The target is an AAA family ATPase from Alphaproteobacteria: MAPQPPDTRDTLVVNVFGGPGVGKSTFAATLFAALKRHHVCVELVTEVPKDRIWEGRPHAIHNKVTILGDQWGRIEIRLGKVDVVVCDGPVLLASVYASPDDPPCFHELVRWCHARPRRLDLRLERPPVAYDTYGRLESWEEAQAADQRVQALLAEVSGDAVWTVTDRDGDLPRIVEAVLARLPAPA

The starting design is a 64-residue minibinder: MSTEEKARELAEQFVRGVLGLDEGENLSDYVSEEEMREISKSSKGAAEFVFEALELVREVRRRR

Computed backbone of the complex, before any changes:
Amino acid sequence: MAPQPPDTRDTLVVNVFGGPGVGKSTFAATLFAALKRHHVCVELVTEVPKDRIWEGRPHAIHNKVTILGDQWGRIEIRLGKVDVVVCDGPVLLASVYASPDDPPCFHELVRWCHARPRRLDLRLERPPVAYDTYGRLESWEEAQAADQRVQALLAEVSGDAVWTVTDRDGDLPRIVEAVLARLPAPA
Amino acid sequence: MSTEEKARELAEQFVRGVLGLDEGENLSDYVSEEEMREISKSSKGAAEFVFEALELVREVRRRR
Repeated sequence: MAPQPPDTRDTLVVNVFGGPGVGKSTFAATLFAALKRHHVCVELVTEVPKDRIWEGRPHAIHNKVTILGDQWGRIEIRLGKVDVVVCDGPVLLASVYASPDDPPCFHELVRWCHARPRRLDLRLERPPVAYDTYGRLESWEEAQAADQRVQALLAEVSGDAVWTVTDRDGDLPRIVEAVLARLPAPA
Repeated sequence: MSTEEKARELAEQFVRGVLGLDEGENLSDYVSEEEMREISKSSKGAAEFVFEALELVREVRRRR
């Protein structure tokens, strides 16, 4: 089959947001599979490993920028070539985990990348979990703080265009329908 | 570090990420020091600077 012309599709990026351990990868994979069953030309872009992000050091910002470029590049290379990208590592999360010392231009670049494609931003709500052991309190508080930062950032950048996913099994078919509605109608 | 030098360093790191270059690969095989220097001089903000660098990377990919 002859190669397709570049950029012939109007790609929709579906971003799956949430704090650490909320289940972004599982939900993204499930949505990806559901879209495949609907014969959508869809690809799954997973989160770049972040084991080298260091706050408060000069080299930490360089690592963050390299990781941002990698994450964005995985999305960008697919724009125009598929109908949907489902991403479980949205580039905007780089601003959630940034240090106060990171320069304003880093956040500007993050927002620039995020705003490039058409998108549907999903925020996974963390299920209620009783915190009942010593030694886990700090970890739970960190997760809830991250959740609040994600929510605040999405409110600032996307406003009321964020889909909050409160019932994953119930929301999934509705999200599939919303994605299909955003694809071009058959001629 | 000057504003220009910082912008250049950030653009280089972003471009390395976009291209997926590993530690052993040289950015200079894809984008010359002169091209990066011109971008850093002409840019009016971080996003514009990196956007210009990204367009150069895309053009280099097409050449190779």

The target site is mostly helical. It offers nonpolar side chains (V65, L68, F106, L109, C113), two tryptophans (W72, W112) and exposed backbone at G69, alongside polar or charged residues such as H59, T66 and E76. All structures and effects on binding described here are computed, not measured. The starting design, which has no reliable docked position, is the first parent sequence.

Design 1 substitutes L10->T and F14->I in binder helix 1, and it ranks lower than the parent. Both changes reduce nonpolar bulk, but neither sequence docks reliably, so contacts cannot explain the decline.

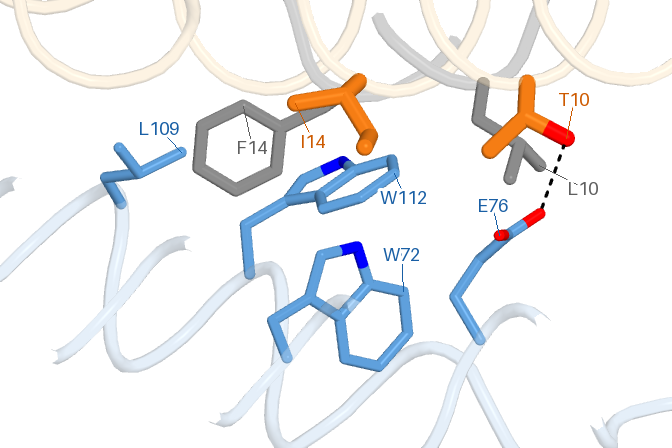
L10->T and F14->I near target W72, E76, L109 and W112, with the old binder laid onto the new pose (old side chains gray, new ones orange, target residues blue). Dashes in these pictures mark polar contacts in a single prediction; the discussion ignores those that don't recur across predictions.

Design 2 combines G17->S in helix 1 with F51->L and R61->S in helix 3, and the predicted effect is negative. The binder's placement remains uncertain, leaving the cause open.

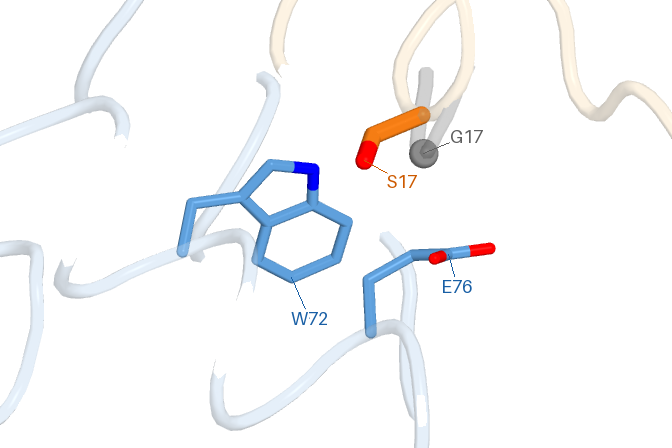
G17->S near target W72 and E76, with the old binder laid onto the new pose.

Design 3 carries L10->I, Q13->F and F51->Y, and predicted affinity is lower. An extra aromatic ring on helix 1 and a hydroxyl on helix 3 bring no defined interface to interpret.

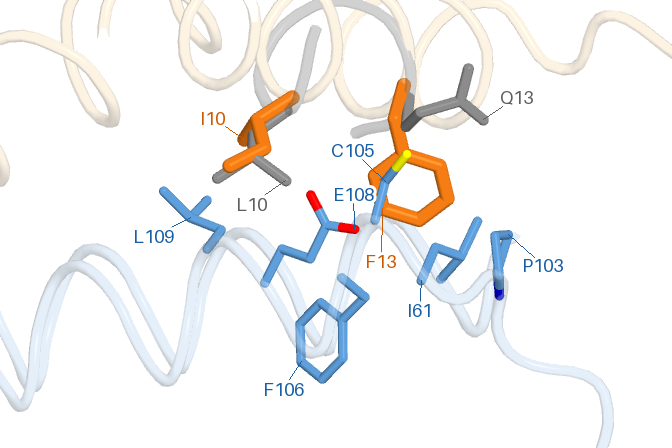
Q13->F and L10->I near target I61, C105, F106 and L109, with the old binder laid onto the new pose.

With Q13->Y, V50->L and F51->I, design 4 ranks lower. These changes to helices 1 and 3 again give no dependable contacts, and the starting design remains the parent.

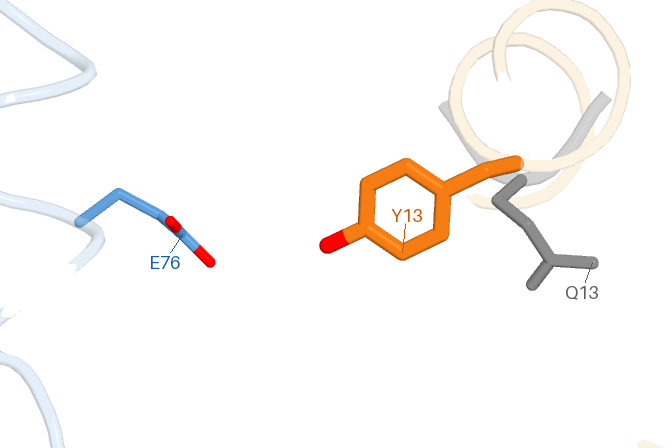
Q13->Y near target E76, with the old binder laid onto the new pose.

Design 5 introduces K6->Q and Q13->G in helix 1 and F49->L in helix 3, and it ranks far higher. A defined complex appears: binder G13 makes a backbone hydrogen bond to target T66, L49 rests against target L109, and Q6 grazes target P103. Removing the long side chain at position 13 may let the helix approach more closely, although the credit cannot be divided among the substitutions. This becomes the parent sequence.

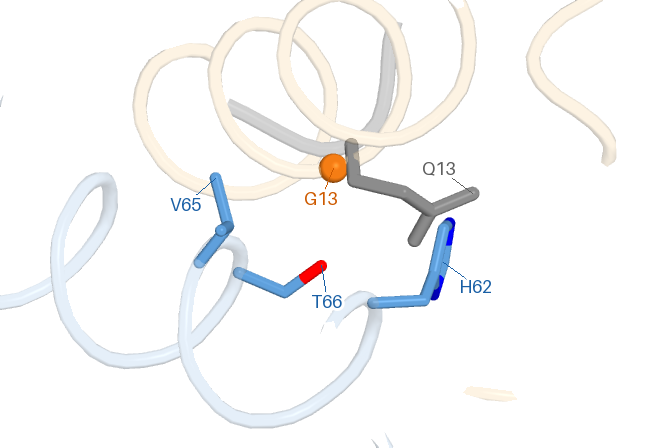
Q13->G beside target H62, V65 and T66.

Design 6 pairs V18->L in helix 1 with L54->F in helix 3, and predicted affinity is essentially unchanged. Binder V18 sits against target G69, whereas leucine only brushes that area. Position 54 meets target W72 and E76 with either side chain, and the salt bridge from binder R58 to target E76 disappears. The extra bulk seems to offer no net benefit, and the parent is kept.

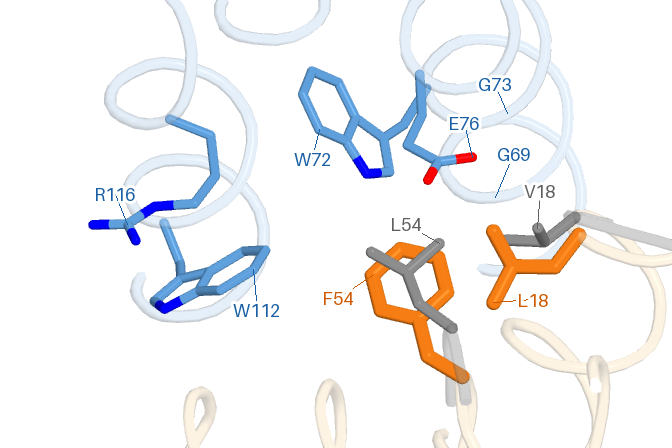
V18->L and L54->F with target G69, W72, G73 and E76.

For design 7, with E12->L, E23->F and A46->V, the predicted effect is negative. Binder position 12 loses its light touch on target H62, and loop position 23 shifts from target W54 to E55. In helix 3, V46 keeps alanine's contacts with target E108 and L109 and adds C105. However, binder F14 leaves target V65 and the R58 salt bridge breaks, losses that may outweigh the local gain.

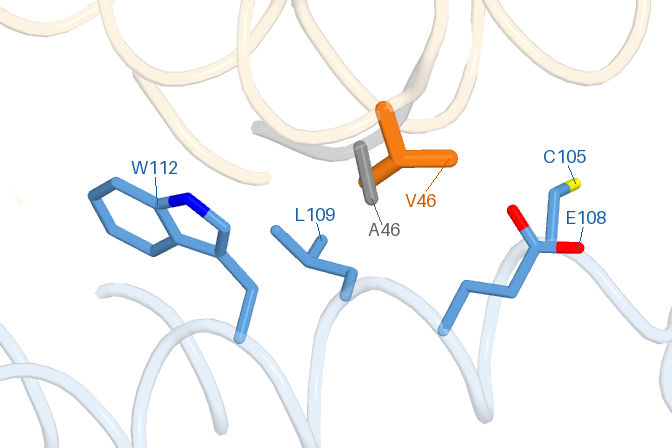
A46->V beside target C105, E108, L109 and W112.

Design 8 makes T3->A in helix 1, L21->F in a loop and I39->L in helix 2, and predicted affinity is much higher. None of the new residues holds a lasting target contact, and L21's faint contact with target W54 is gone. Elsewhere, binder F51 gains packing against target W72 and L109, and A47 against L109. Binder A46 releases target E108 and L109, while G17 loses its backbone hydrogen bond to target D70. The benefit is probably indirect, with helix 3 settling better onto the nonpolar surface. All three substitutions pass into the parent sequence.

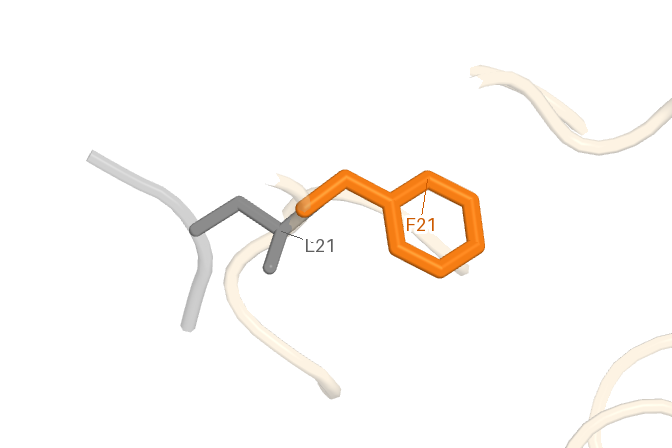
L21->F, with no target residue near enough to be drawn.

Design 9 has G45->S in a loop and V57->A in helix 3, and the predicted effect is positive. Unlike glycine, S45 just reaches target W112, while position 57 has no persistent target contact before or after. Binder Q6 also comes to rest on target C105. These modest additions may account for the gain, though neither substitution is tested alone. Both are carried forward in the new parent.

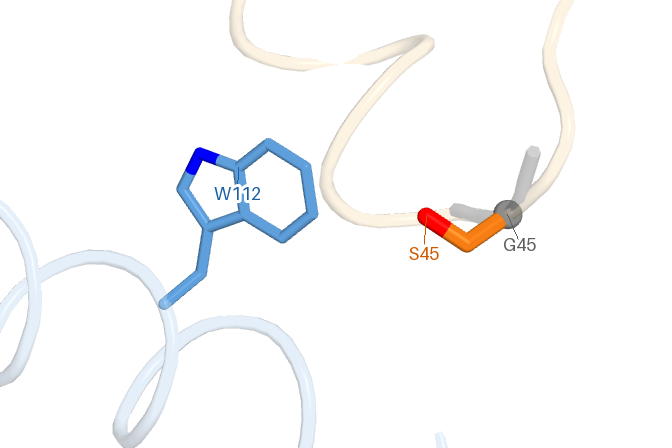
G45->S beside target W112.

Design 10 contains E9->S, V18->M and E48->L, and it ranks far lower. Binder E9 lies against target H59 and hydrogen-bonds to it, whereas the shorter serine merely skims target H62. In helix 3, position 48 loses its slight contact with target W112. Binder M18 adds a backbone hydrogen bond to target G69 and reaches W72 and E76, while binder L54 gains target W112 and R61 forms a salt bridge with target E76. Against this, binder Q6 parts from target C105, and both L10 and A47 part from target L109. The contacts surrendered appear to matter more than those gained.

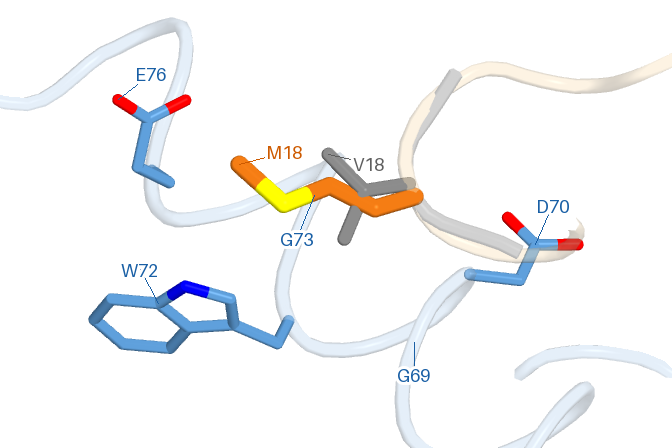
V18->M with target G69, D70, W72, G73 and E76.

In design 11, E12->T and F14->Q have a strongly negative predicted effect. In the parent, E12 only grazes target H62, but the F14 ring nestles among target V65, L68, G69, W72, L109 and C113. The variant no longer docks reliably. A polar amide is costly to bury in such greasy surroundings, making F14->Q the likelier cause.

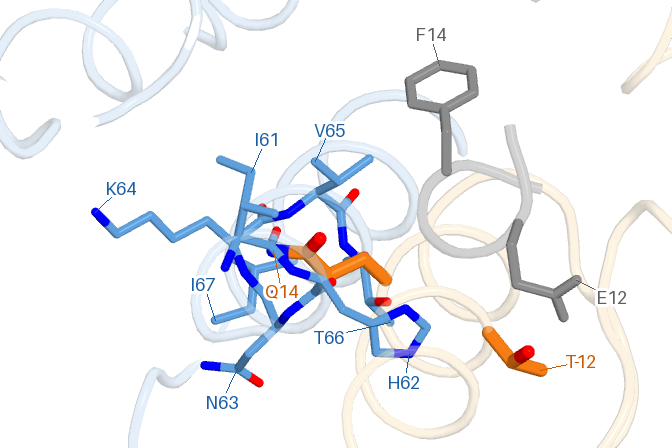
F14->Q and E12->T near target H62, V65 and T66, with the variant laid onto the parent's pose.

Design 12 makes Q6->E and F14->I in helix 1, and predicted affinity is far lower. No defined complex remains. Isoleucine is hydrophobic, but its smaller, branched shape probably cannot fill the space of a flat ring. Placing a charge where binder Q6 meets target C105 may also contribute.

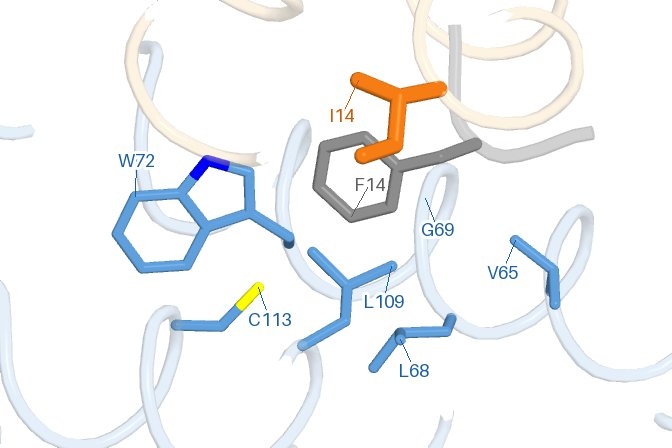
F14->I among target V65, L68, W72 and L109, with the variant laid onto the parent's pose.

With F14->N and F51->Y, design 13 ranks much lower. In the parent, F51 lies against target W72, L109, W112, C113 and R116, sharing part of that surface with binder F14. The variant's placement is uncertain. Asparagine removes one ring and tyrosine adds a hydroxyl to the other, so either could disturb this nonpolar cluster.

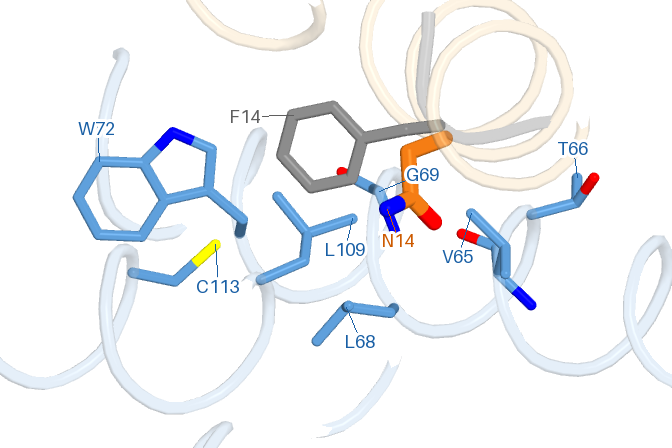
F14->N among target V65, L68, W72 and L109, with the variant laid onto the parent's pose.

Design 14 brings together G13->N, N26->R and L39->I, and the predicted effect is neutral. Binder N13 retains the backbone hydrogen bond to target T66 and adds packing against H62 and V65, so glycine is apparently not essential here. Position 26 in a loop and position 39 in helix 2 stay out of the interface. The parent is retained.

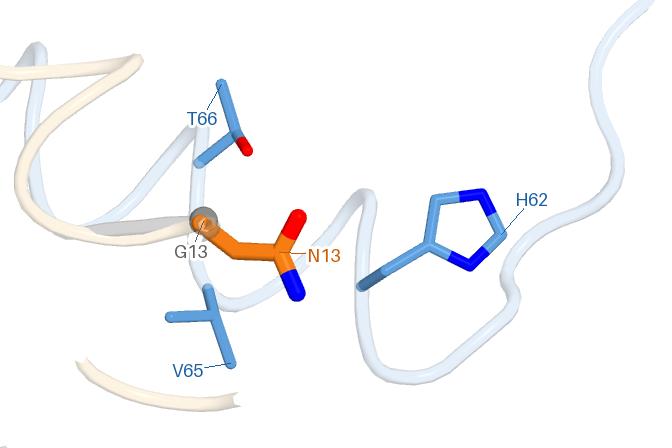
G13->N beside target H62, V65 and T66.

Design 15 substitutes G17->R, V50->M and E55->H, and predicted affinity is much lower. In the parent, G17 lightly touches target T66, G69 and D70, V50 leans on target L109, and E55 lies near the like charge of target E76. Histidine might ease that repulsion, yet the variant has no dependable binding position. Crowding by arginine or methionine is plausible, but their effects cannot be separated.

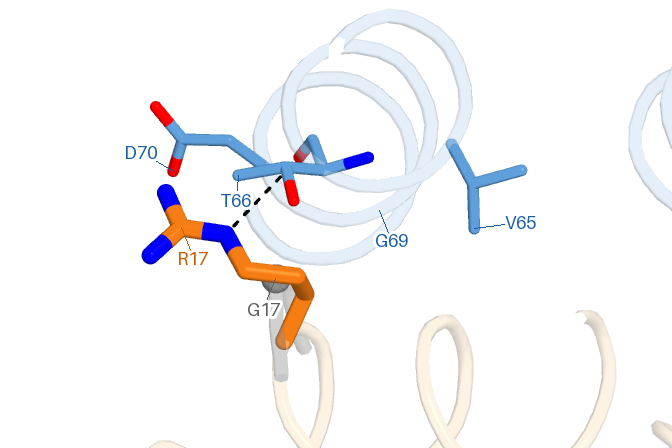
G17->R near target V65, T66, G69 and D70, with the variant laid onto the parent's pose.

The best overall is design 9, which ranks far higher than the start and has a confidently predicted interface: MSAEEQARELAEGFVRGVLGFDEGENLSDYVSEEEMRELSKSSKSAAELVFEALELAREVRRRR

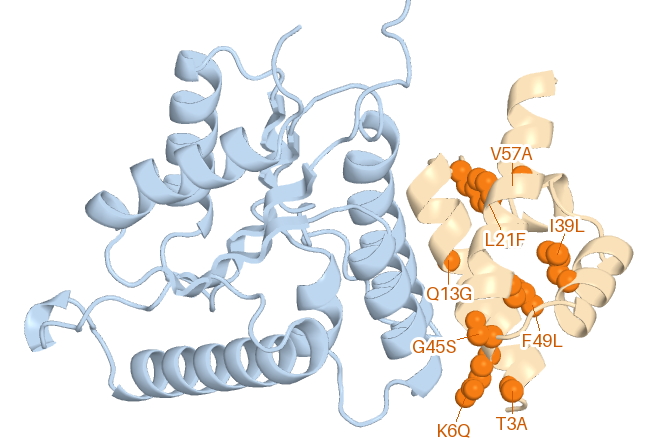
The whole final complex, with the target pale blue, the binder pale orange and side chains that differ from the start as orange spheres.

The predictions favor a binder whose helices 1 and 3 present phenylalanines at positions 14 and 51 to the target surface around W72, L109 and C113. Smaller nonpolar side chains support them, with binder L10, A47 and V50 against target L109 and V18 against target G69. Polar residues complete the interface: binder E9 hydrogen-bonds to target H59, R58 pairs with target E76, and Q6 and R16 rest on target C105 and T66, respectively. At binder position 13, either glycine or asparagine supplies the backbone hydrogen bond to target T66.

Because every design changes several residues, the cautions are inferences. The predictions argue against polar or branched replacements for F14, shortening E9, and placing a large side chain at position 17. They also give no advantage to extra bulk that comes at the cost of existing contacts, whereas changes outside the interface can help, apparently by altering how the helices sit on the target.